The target is a DUF6194 domain-containing protein from Actinomycetes, or possibly one domain of it: MTTQDEIIEFTAALPEVGVLRAGPENGAPEAAWGDVFFFHEPDGDPARRRSMPFATVVVKDYPGFDTDSRLDRPGVFRVNVCVGKELFEELVGHSPAAHAAHAGGVDPAEADRIMAHPLYAAQAWVAVVCPGEATSARLRGLLSAARDRDAARSARRAGRG

The starting design is a 93-residue minibinder: MSAYLPGMLVKVEPVPLSSPDEELVAEGAEKLFEVTEGSMTVAVYKNKEGILSFVVTNKEKEERYRALLDVEGVEVDEDHVAEIARRLIRHFA

Here is the predicted structure of the unmutated complex.
């Protein structure tokens, strides 16, 4: 069994990663409290942090918005990772663009399974509810790959300016 | 401080009611469509950097928000984006 803290510790140790744990101390809305966001920070500089995370840990349902994984259960969390088009296709079996035509047959609340994100599959996100023995090693690889993908995107923007 | 919705819409932040959409989105962003349900409207824009901007207006509460979603390198499915917009409506209603 892999804990939230183990995922956070692993991801925070990747190069140039900023971590935001949503809470009242950083002005986050109460609905987001407890969720964790991971960003690429070029040169480790928070002022240069990308505006969008490459991965998150979500610990609760968002009514009207994100409820399919039934995260409002004690100790349940979901790790979400933007893996990009190529990895998404390898993991899920079809492209992000084709996902709507292949949707169904997977329980979004199923634990320890890498799956298309219930809402953001079209944006090449995958999700794992409560990672365990079947997914923990692969998930760490995906977190590293997502960080590296965002670092490459940051470097491309820096070269443009 | 900007608010982040459940990890998937990266950044949601309140914006002034009086600001025209053009000031809230990147210069040259193209309006894709708009969803209206009751007092709620979501206008959706895409810039050339692959960022979708959802401009959410709640006329009843007099609140307005901008949400961002990164779609760089993936095709935009307007039916799916409309579903995201409807979920934003339900969340902020």
């Amino acid at each position: 069994m892999t804990t939230q803290d183990e995922i956070i510790e692993f991801t925070a140790a990747l190069p140039e990663v900023g971590v935001l744990r949503a809470g009242p101390e950083n002005g986050a809305p109460e609905a987001a409290w407890g969720d964790v966001f991971f960003f690429h920070e070029p040169d480790g500089d928070p002022a240069r942090r990308r505006s969008m995370p490459f991965a998150t840990v979500v610990v609760k349902d968002y009514p009207g918005f994100d409820t399919d994984s039934r995260l409002d259960r004690p100790g349940v969390f979901r790790v979400n990772v933007c893996v990009g088009k190529e990895l998404f296709e390898e993991l899920v079996g079809h492209s992000p663009a084709a996902h709507a035509a292949h949707a169904g047959g997977v329980d979004p609340a199923e634990a320890d399974r890498i799956m298309a994100h219930p809402l953001y599959a079209a944006q090449a996100w995958v999700a794992v509810v409560c990672p365990g023995e079947a997914t923990s090693a692969r998930l760490r690889g995906l977190l590293s790959a997502a960080r590296d993908r965002d670092a490459a995107r940051s470097a491309r923007r820096a070269g443009r300016g | 401080m900007s608010a982040y919705l459940p990890g998937m819409l990266v950044k949601v932040e309140p914006v002034p009611l009086s600001s025209p959409d053009e000031e809230l989105v990147a210069e040259g962003a193209e309006k894709l469509f708009e969803v209206t349900e009751g007092s709620m409207t979501v206008a959706v824009y895409k810039n050339k950097e692959g960022i979708l901007s959802f401009v959410v207006t709640n006329k009843e509460k007099e609140e307005r928000y901008r949400a961002l979603l990164d779609v760089e390198g993936v095709e935009v499915d307007e039916d799916h984006v409309a579903e995201i917009a409807r979920r934003l409506i339900r969340h902020f209603a």

The target's site is largely made of loops. It offers an aromatic patch (Tyr62, Phe65, Tyr120), further nonpolar surface (Pro29, Phe37, Phe39, Met52) and a polar side with Gln123 and the positively charged Arg153. The binder meets it with strands 1 and 2 and their connecting loop, strand 6 and the loop after it, and helix 2. All structures and binding effects here are computed, not measured. Every swap is in the binder and is judged against the working design, the best one so far.

## Trial 1: strands 1 and 6

Ala3Ser + Leu69Ile changes an alanine resting on target Pro29 and a leucine touching target Tyr120 and Gln123. The variant ranks lower, and the starting design stays. Ser3 only grazes the target, and Ile69 keeps target Gln123 but misses Tyr120. Thinner nonpolar contact may outweigh what binder Gly7 and Val10 pick up elsewhere.

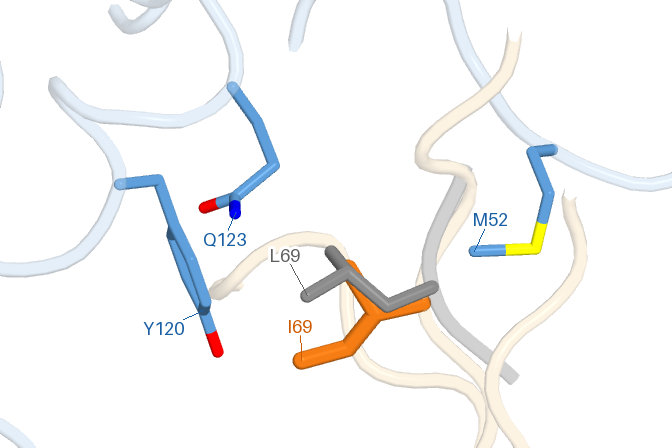
Leu69Ile with target Met52, Tyr120 and Gln123, showing the old side chain in gray, the new in orange and target residues in blue. In every panel, a dashed line is a polar contact in that particular model; the discussion ignores those that don't recur across predictions.

## Trial 2: Pro6, Asp70 and helix 2

The swaps are Pro6Leu + Asp70Tyr + Leu88Tyr + Arg90Gln. Binder Pro6, Leu88 and Arg90 lie along the target loop spanning Tyr62 to Asp66, while Asp70 touches target Met52 and forms a salt bridge with target Arg153. The predicted loss is large, and the set is dropped. The variant cannot be placed reliably, so crowding and the missing charge are only possible causes.

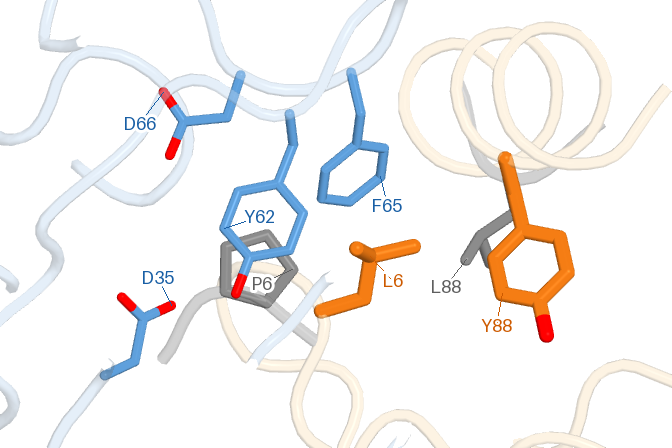
Pro6Leu and Leu88Tyr with target Tyr62, Phe65 and Asp66.

## Trial 3: the N-terminus

Met1Thr + Ala3Phe replaces a methionine that brushes target Gly27 and the alanine on target Pro29. The ranking is about level, and neither swap is kept. Thr1 has no lasting contact, and Phe3 meets the same proline. Binder Leu5, Pro6 and Met8 add contacts to the aromatic patch, without evident benefit.

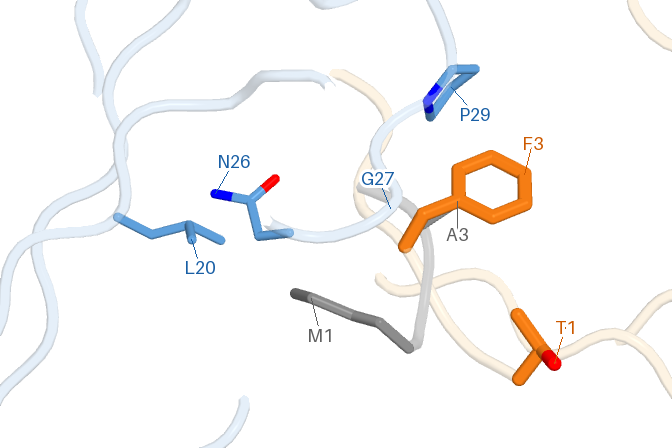
Ala3Phe and Met1Thr with target Leu20, Gly27 and Pro29.

## Trial 4: two leucines, two charges

In Leu9Ile + Leu68Tyr + Glu72Tyr + Arg87Val, the leucines touch target Tyr120 and Met52 respectively, and Glu72 pairs with target Arg153. Arg87 lies against target Phe65 and Leu119 and hydrogen-bonds to the Phe65 backbone. This combination ranks far lower and is discarded. No dependable complex emerges, though removing both a salt bridge and a backbone bond could be costly.

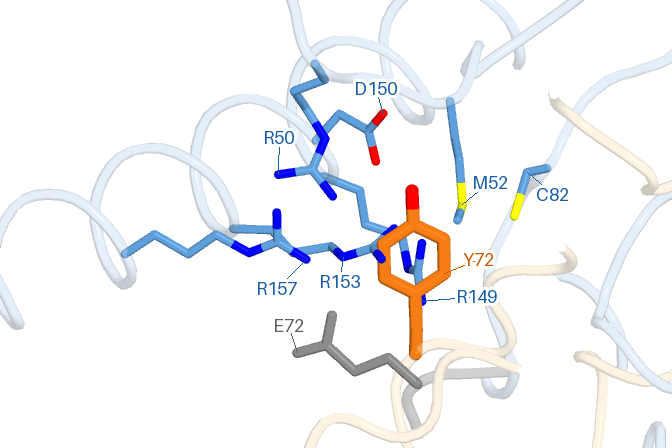
Glu72Tyr, with the variant laid onto the earlier design's pose, beside target Arg149, Arg153 and Arg157.

## Trial 5: Tyr4 and Arg87

Tyr4Ile + Arg87Met alters the strand 1 ring that meets target Phe37 and Phe39, along with the arginine bonded to target Phe65. The pair is predicted to diminish binding sharply and is set aside. The variant's placement is uncertain. Both replacements are hydrophobic, so the ring's shape or the arginine's hydrogen bonding may be what is missing.

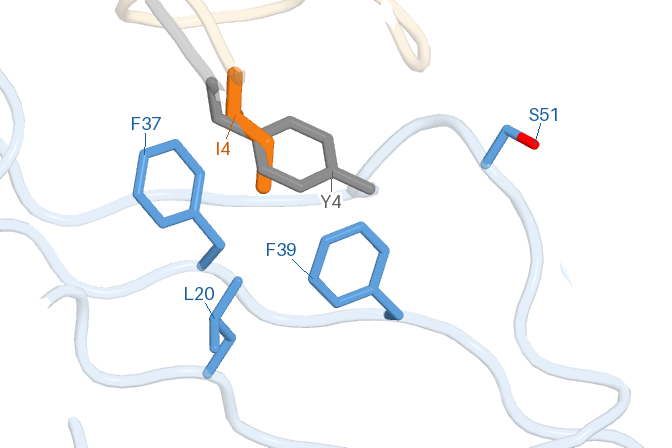
Tyr4Ile with target Leu20, Phe37, Phe39 and Ser51.

## Trial 6: scattered positions

Next is Met1Val + Leu68Ala + Asp77Lys + Arg87Val. Met1 and Asp77 have little or no target contact, whereas Leu68 covers target Met52 and Arg87 holds the target's Phe65 loop. A large predicted loss leaves the working design unchanged, and there is no trustworthy geometry to inspect. Every variant lacking Arg87 has fared badly, which implicates it, although other swaps always came along.

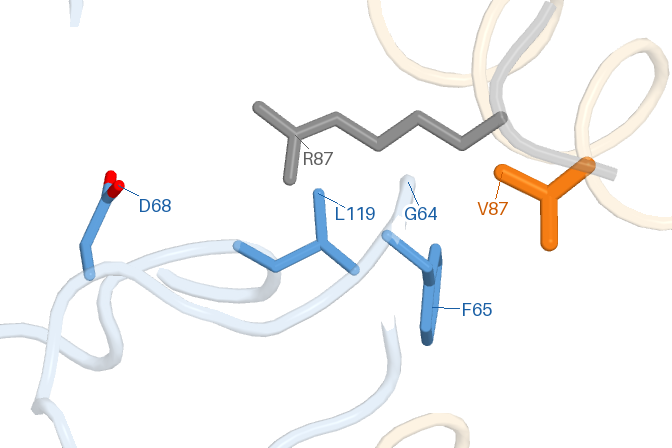
Arg87Val with target Gly64, Phe65, Asp68 and Leu119.

## Trial 7: the loop after strand 1

Pro6Asn + Gly7Pro changes a proline against target Tyr62, Phe65 and Asp66, and a glycine that skims target Thr56, Val58 and Trp125. Predicted binding is essentially unchanged, and the pair is not adopted. Asn6 retains target Phe65 and Pro7 reaches target Val58, but strand 1 lets go of target Pro29 and Phe37. These effects may cancel.

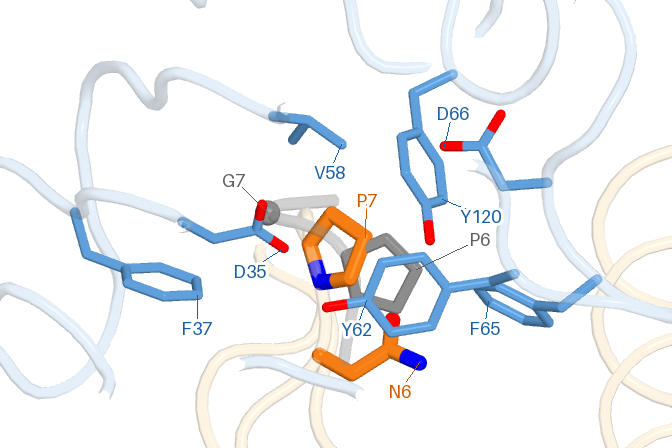
Gly7Pro and Pro6Asn with target Val58, Tyr62, Phe65 and Asp66.

## Trial 8: Met8 and Asp70

Met8Leu + Asp70Leu replaces the methionine against target His117 and Tyr120 and the aspartate paired with target Arg153. The variant ranks far lower and is dropped. Leu8 touches target Tyr120 and Trp125, while Leu70 keeps target Met52 without the salt bridge. Losing that charge pair is a plausible cause, but a poorer fit of branched leucine at position 8 is possible too.

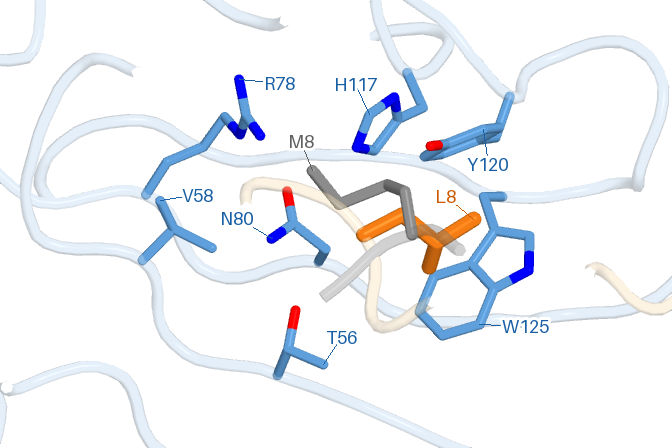
Met8Leu with target His117, Tyr120 and Trp125.

## Trial 9: Met1 and Pro6

Met1Gly + Pro6Asn revisits the methionine near target Gly27 and the proline on target Tyr62, Phe65 and Asp66. The result is a near tie, so the starting design remains. Gly1 makes no persistent contact. Asn6 keeps the proline's partners and hydrogen-bonds to target Asp66, a bond that perhaps only repays the cost of displacing water.

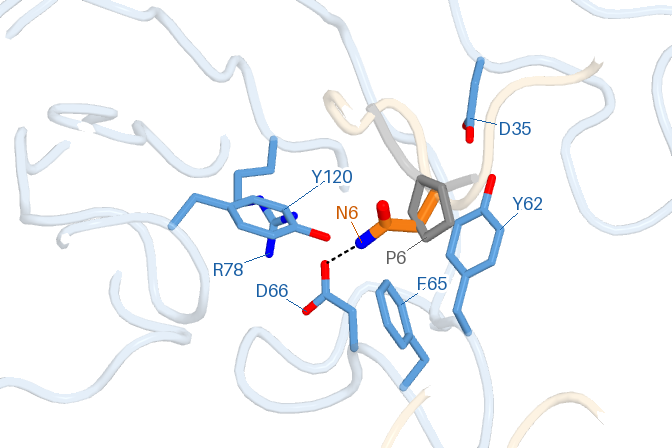
Pro6Asn with target Tyr62, Phe65, Asp66 and Tyr120.

## Trial 10: Leu5 and Pro6

Leu5Phe + Pro6Asn combines the same proline swap on the aromatic patch with a change to a leucine that hardly reaches target Phe37 and Tyr62. The pair is predicted to boost binding and enters the working design.

Phe5 sits against target Pro29, Tyr62 and Phe65. Asn6 hydrogen-bonds to target Asp66 and Tyr120, and through its backbone to target Tyr62. Nearby, Tyr4 gains target Ser51 and Met8 leaves target Tyr120. Since earlier Asn6 variants were level, the new ring probably matters, either directly or by seating the asparagine better.

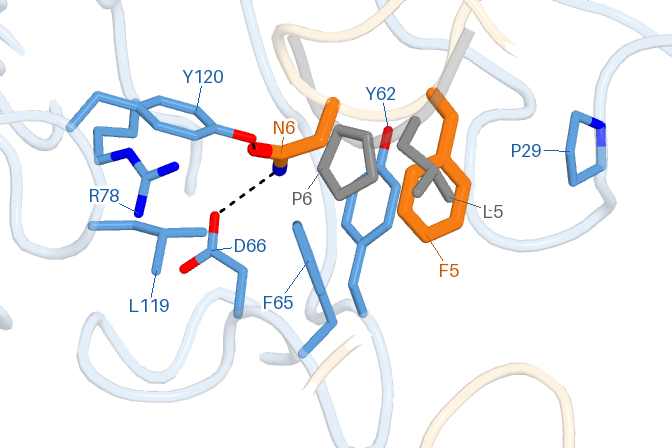
Pro6Asn and Leu5Phe with target Pro29, Tyr62, Phe65, Asp66 and Tyr120.

## Trial 11: two loops

Gly7Ile + Val74Tyr enlarges a glycine that now lightly brushes target Met52 and Tyr120, and a valine touching target Gln123. This brings a predicted gain, and both swaps carry forward.

Ile7 nestles against target Pro53, Tyr120 and Trp125. Tyr74 spreads over target Lys85, Gln123 and Ala124 and hydrogen-bonds to target Arg149. The binder backbone gains a bond from Gly73 to target Lys85 and loses one from Glu49 to target Arg157. Both larger side chains seem to fill unused space, and their contributions cannot be separated.

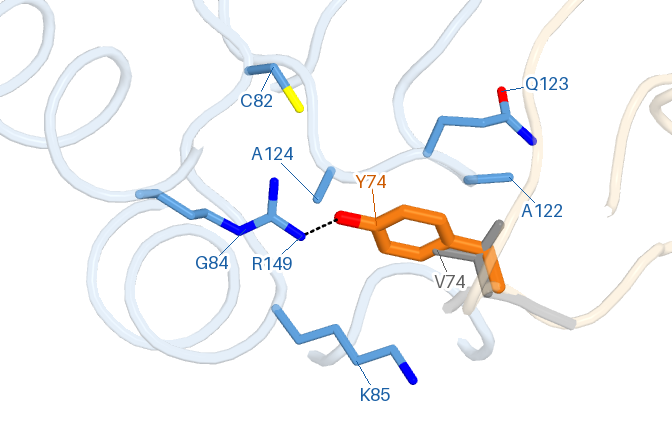
Val74Tyr with target Lys85, Gln123, Ala124 and Arg149.

## Trial 12: Tyr4 and Ile7

The swaps are Tyr4Phe + Ile7Lys. Tyr4 now lies among target Leu20, Phe37, Phe39, Ser51 and Pro53, bonding to the Ser51 backbone, and Ile7 meets target Pro53, Tyr120 and Trp125. The variant ranks lower and is not kept. Phe4 retains only target Leu20, Lys7 makes scant contact, and Asn6 loses target Tyr120. The tyrosine hydroxyl may hold its ring in place, and a charge probably suits the nonpolar surroundings of position 7 poorly.

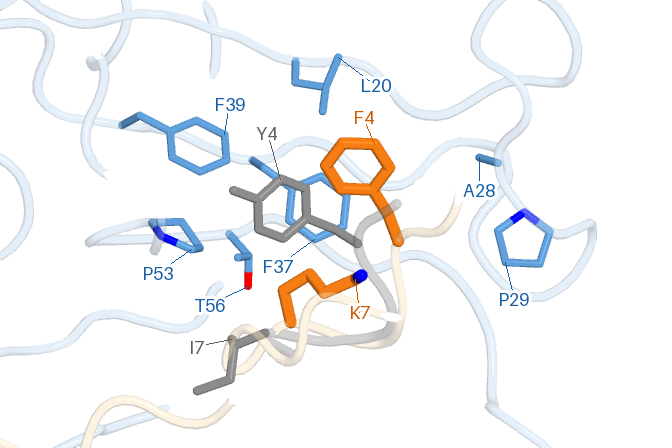
Tyr4Phe and Ile7Lys with target Leu20, Phe37, Phe39 and Pro53.

## Trial 13: three strands and helix 1

Val10Ile + Val25Ala + Thr41Ser + Ala67Leu changes residues with no consistent target contact. The variant ranks higher and becomes the working design. Ile10 now reaches target Pro29, while the others stay off the interface. That small addition may help, as might altered packing within the binder, but the contacts do not settle the cause.

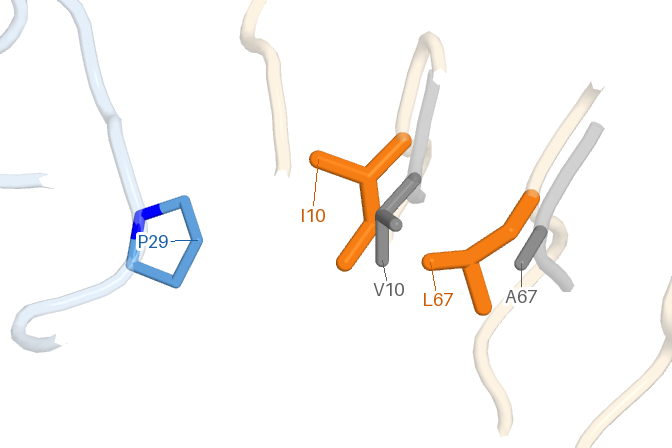
Val10Ile and Ala67Leu with target Pro29.

## Trial 14: Asn6 and His91

Asn6Phe + His91Leu replaces the asparagine bonded to target Tyr62, Asp66 and Tyr120 and a histidine bonded to the backbone of target Pro63. Predicted binding diminishes greatly, and the pair is rejected. The binder shifts: Phe6 goes to target Phe37 and Phe39, Leu91 meets target Tyr62 and Phe65, and Tyr4 loses target Leu20, Phe39 and Ser51. The new ring may compete for Tyr4's place, with the lost hydrogen bonds no longer fixing the alignment.

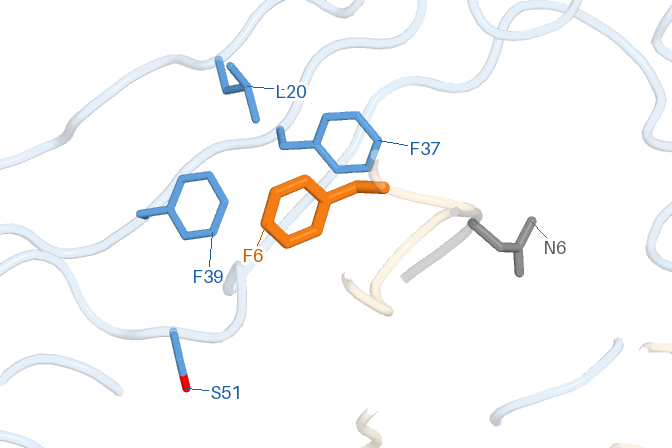
Asn6Phe, with the old binder laid onto the new pose, beside target Leu20, Phe37, Phe39 and Ser51.

## Trial 15: Asn6, Leu88 and the acids

Asn6Leu + Asp70Ser + Glu72Lys + Leu88Ile alters that same hydrogen-bonding asparagine, the leucine on target Phe65 and both acids paired with target Arg153. Glu72 also pairs with target Arg157. The predicted loss is large, and the working design stands. No reliable arrangement is found, but lysine facing arginines should be repelled, and leucine cannot supply asparagine's side-chain bonds.

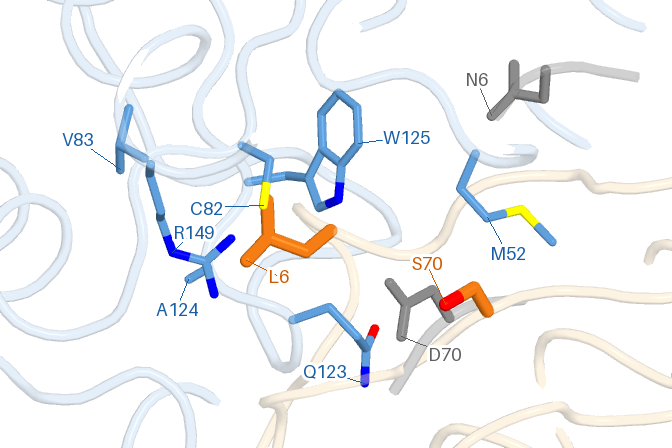
Asn6Leu and Asp70Ser, with the variant laid onto the earlier design's pose, beside target Met52, Trp125 and Arg149.

## Trial 16: Phe5 and the loop after strand 6

Phe5Gln + Val71His + Glu72Asp + Gly73Asp changes the ring on target Pro29, Tyr62 and Phe65. In the loop, Val71 touches target Gln123, Glu72 pairs with target Arg153 and Arg157, and Gly73 bonds to target Lys85. The variant ranks far lower and is dropped.

The binder moves, leaving Gln5 against target Leu20 and parting Tyr4 from target Phe39 and Ser51. His71 hydrogen-bonds to target Gln123 and Asp72 pairs with target Arg149 and Arg153, but Asp73 has no stable partner. New polar contacts apparently fail to offset the disturbed aromatic packing and lost backbone bonds.

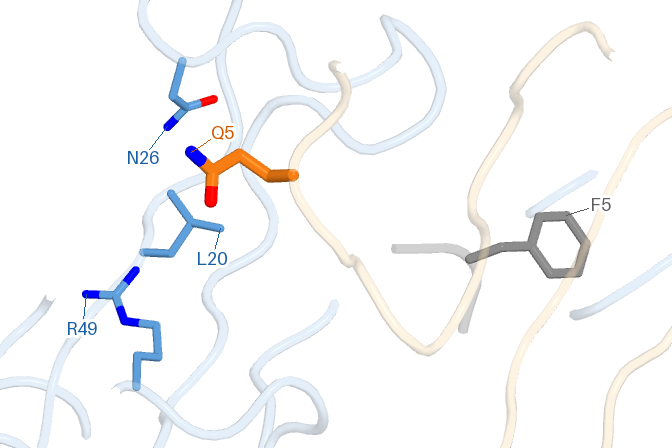
Phe5Gln, with the old binder laid onto the new pose, beside target Leu20, Asn26 and Arg49.

## The resulting design

The best design comes from trial 13 and carries Leu5Phe + Pro6Asn + Gly7Ile + Val10Ile + Val25Ala + Thr41Ser + Ala67Leu + Val74Tyr. It ranks far higher than the start, and its interface is predicted with confidence.

Its sequence is: MSAYFNIMLIKVEPVPLSSPDEELAAEGAEKLFEVTEGSMSVAVYKNKEGILSFVVTNKEKEERYRLLLDVEGYEVDEDHVAEIARRLIRHFA

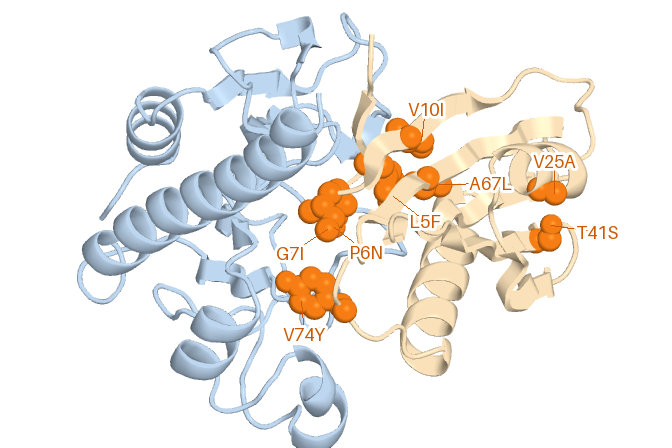
The whole final complex, with the target pale blue, the binder pale orange and side chains that differ from the start as orange spheres.

## What this target wants

Because swaps always came in groups, preferences at single positions are inferences. The predictions favor a close-fitting stretch at binder positions 4 to 7. Tyrosine at 4 covers target Phe37 and Phe39 and bonds to the Ser51 backbone. An aromatic ring at 5 meets target Tyr62 and Phe65, a small polar asparagine at 6 bonds to target Asp66 and Tyr120, and a nonpolar side chain at 7 reaches target Trp125.

Elsewhere, they favor acids at binder positions 70 and 72 facing the target's arginines, glycine at 73 and tyrosine at 74. Binder Leu69 on target Tyr120 appears worth keeping, as do binder Arg87, Leu88 and His91 along the target's Phe65 loop. Isoleucine at 10 may help, while position 1 seems tolerant.

The changes to avoid are those seen in lower-ranking variants: bulky hydrophobes at 6, a polar residue at 5, a positive charge at 7, and removal of the binder's Tyr4, Arg87 or acidic pair. Added contacts bring no predicted benefit in the variants that pull Tyr4 out of place.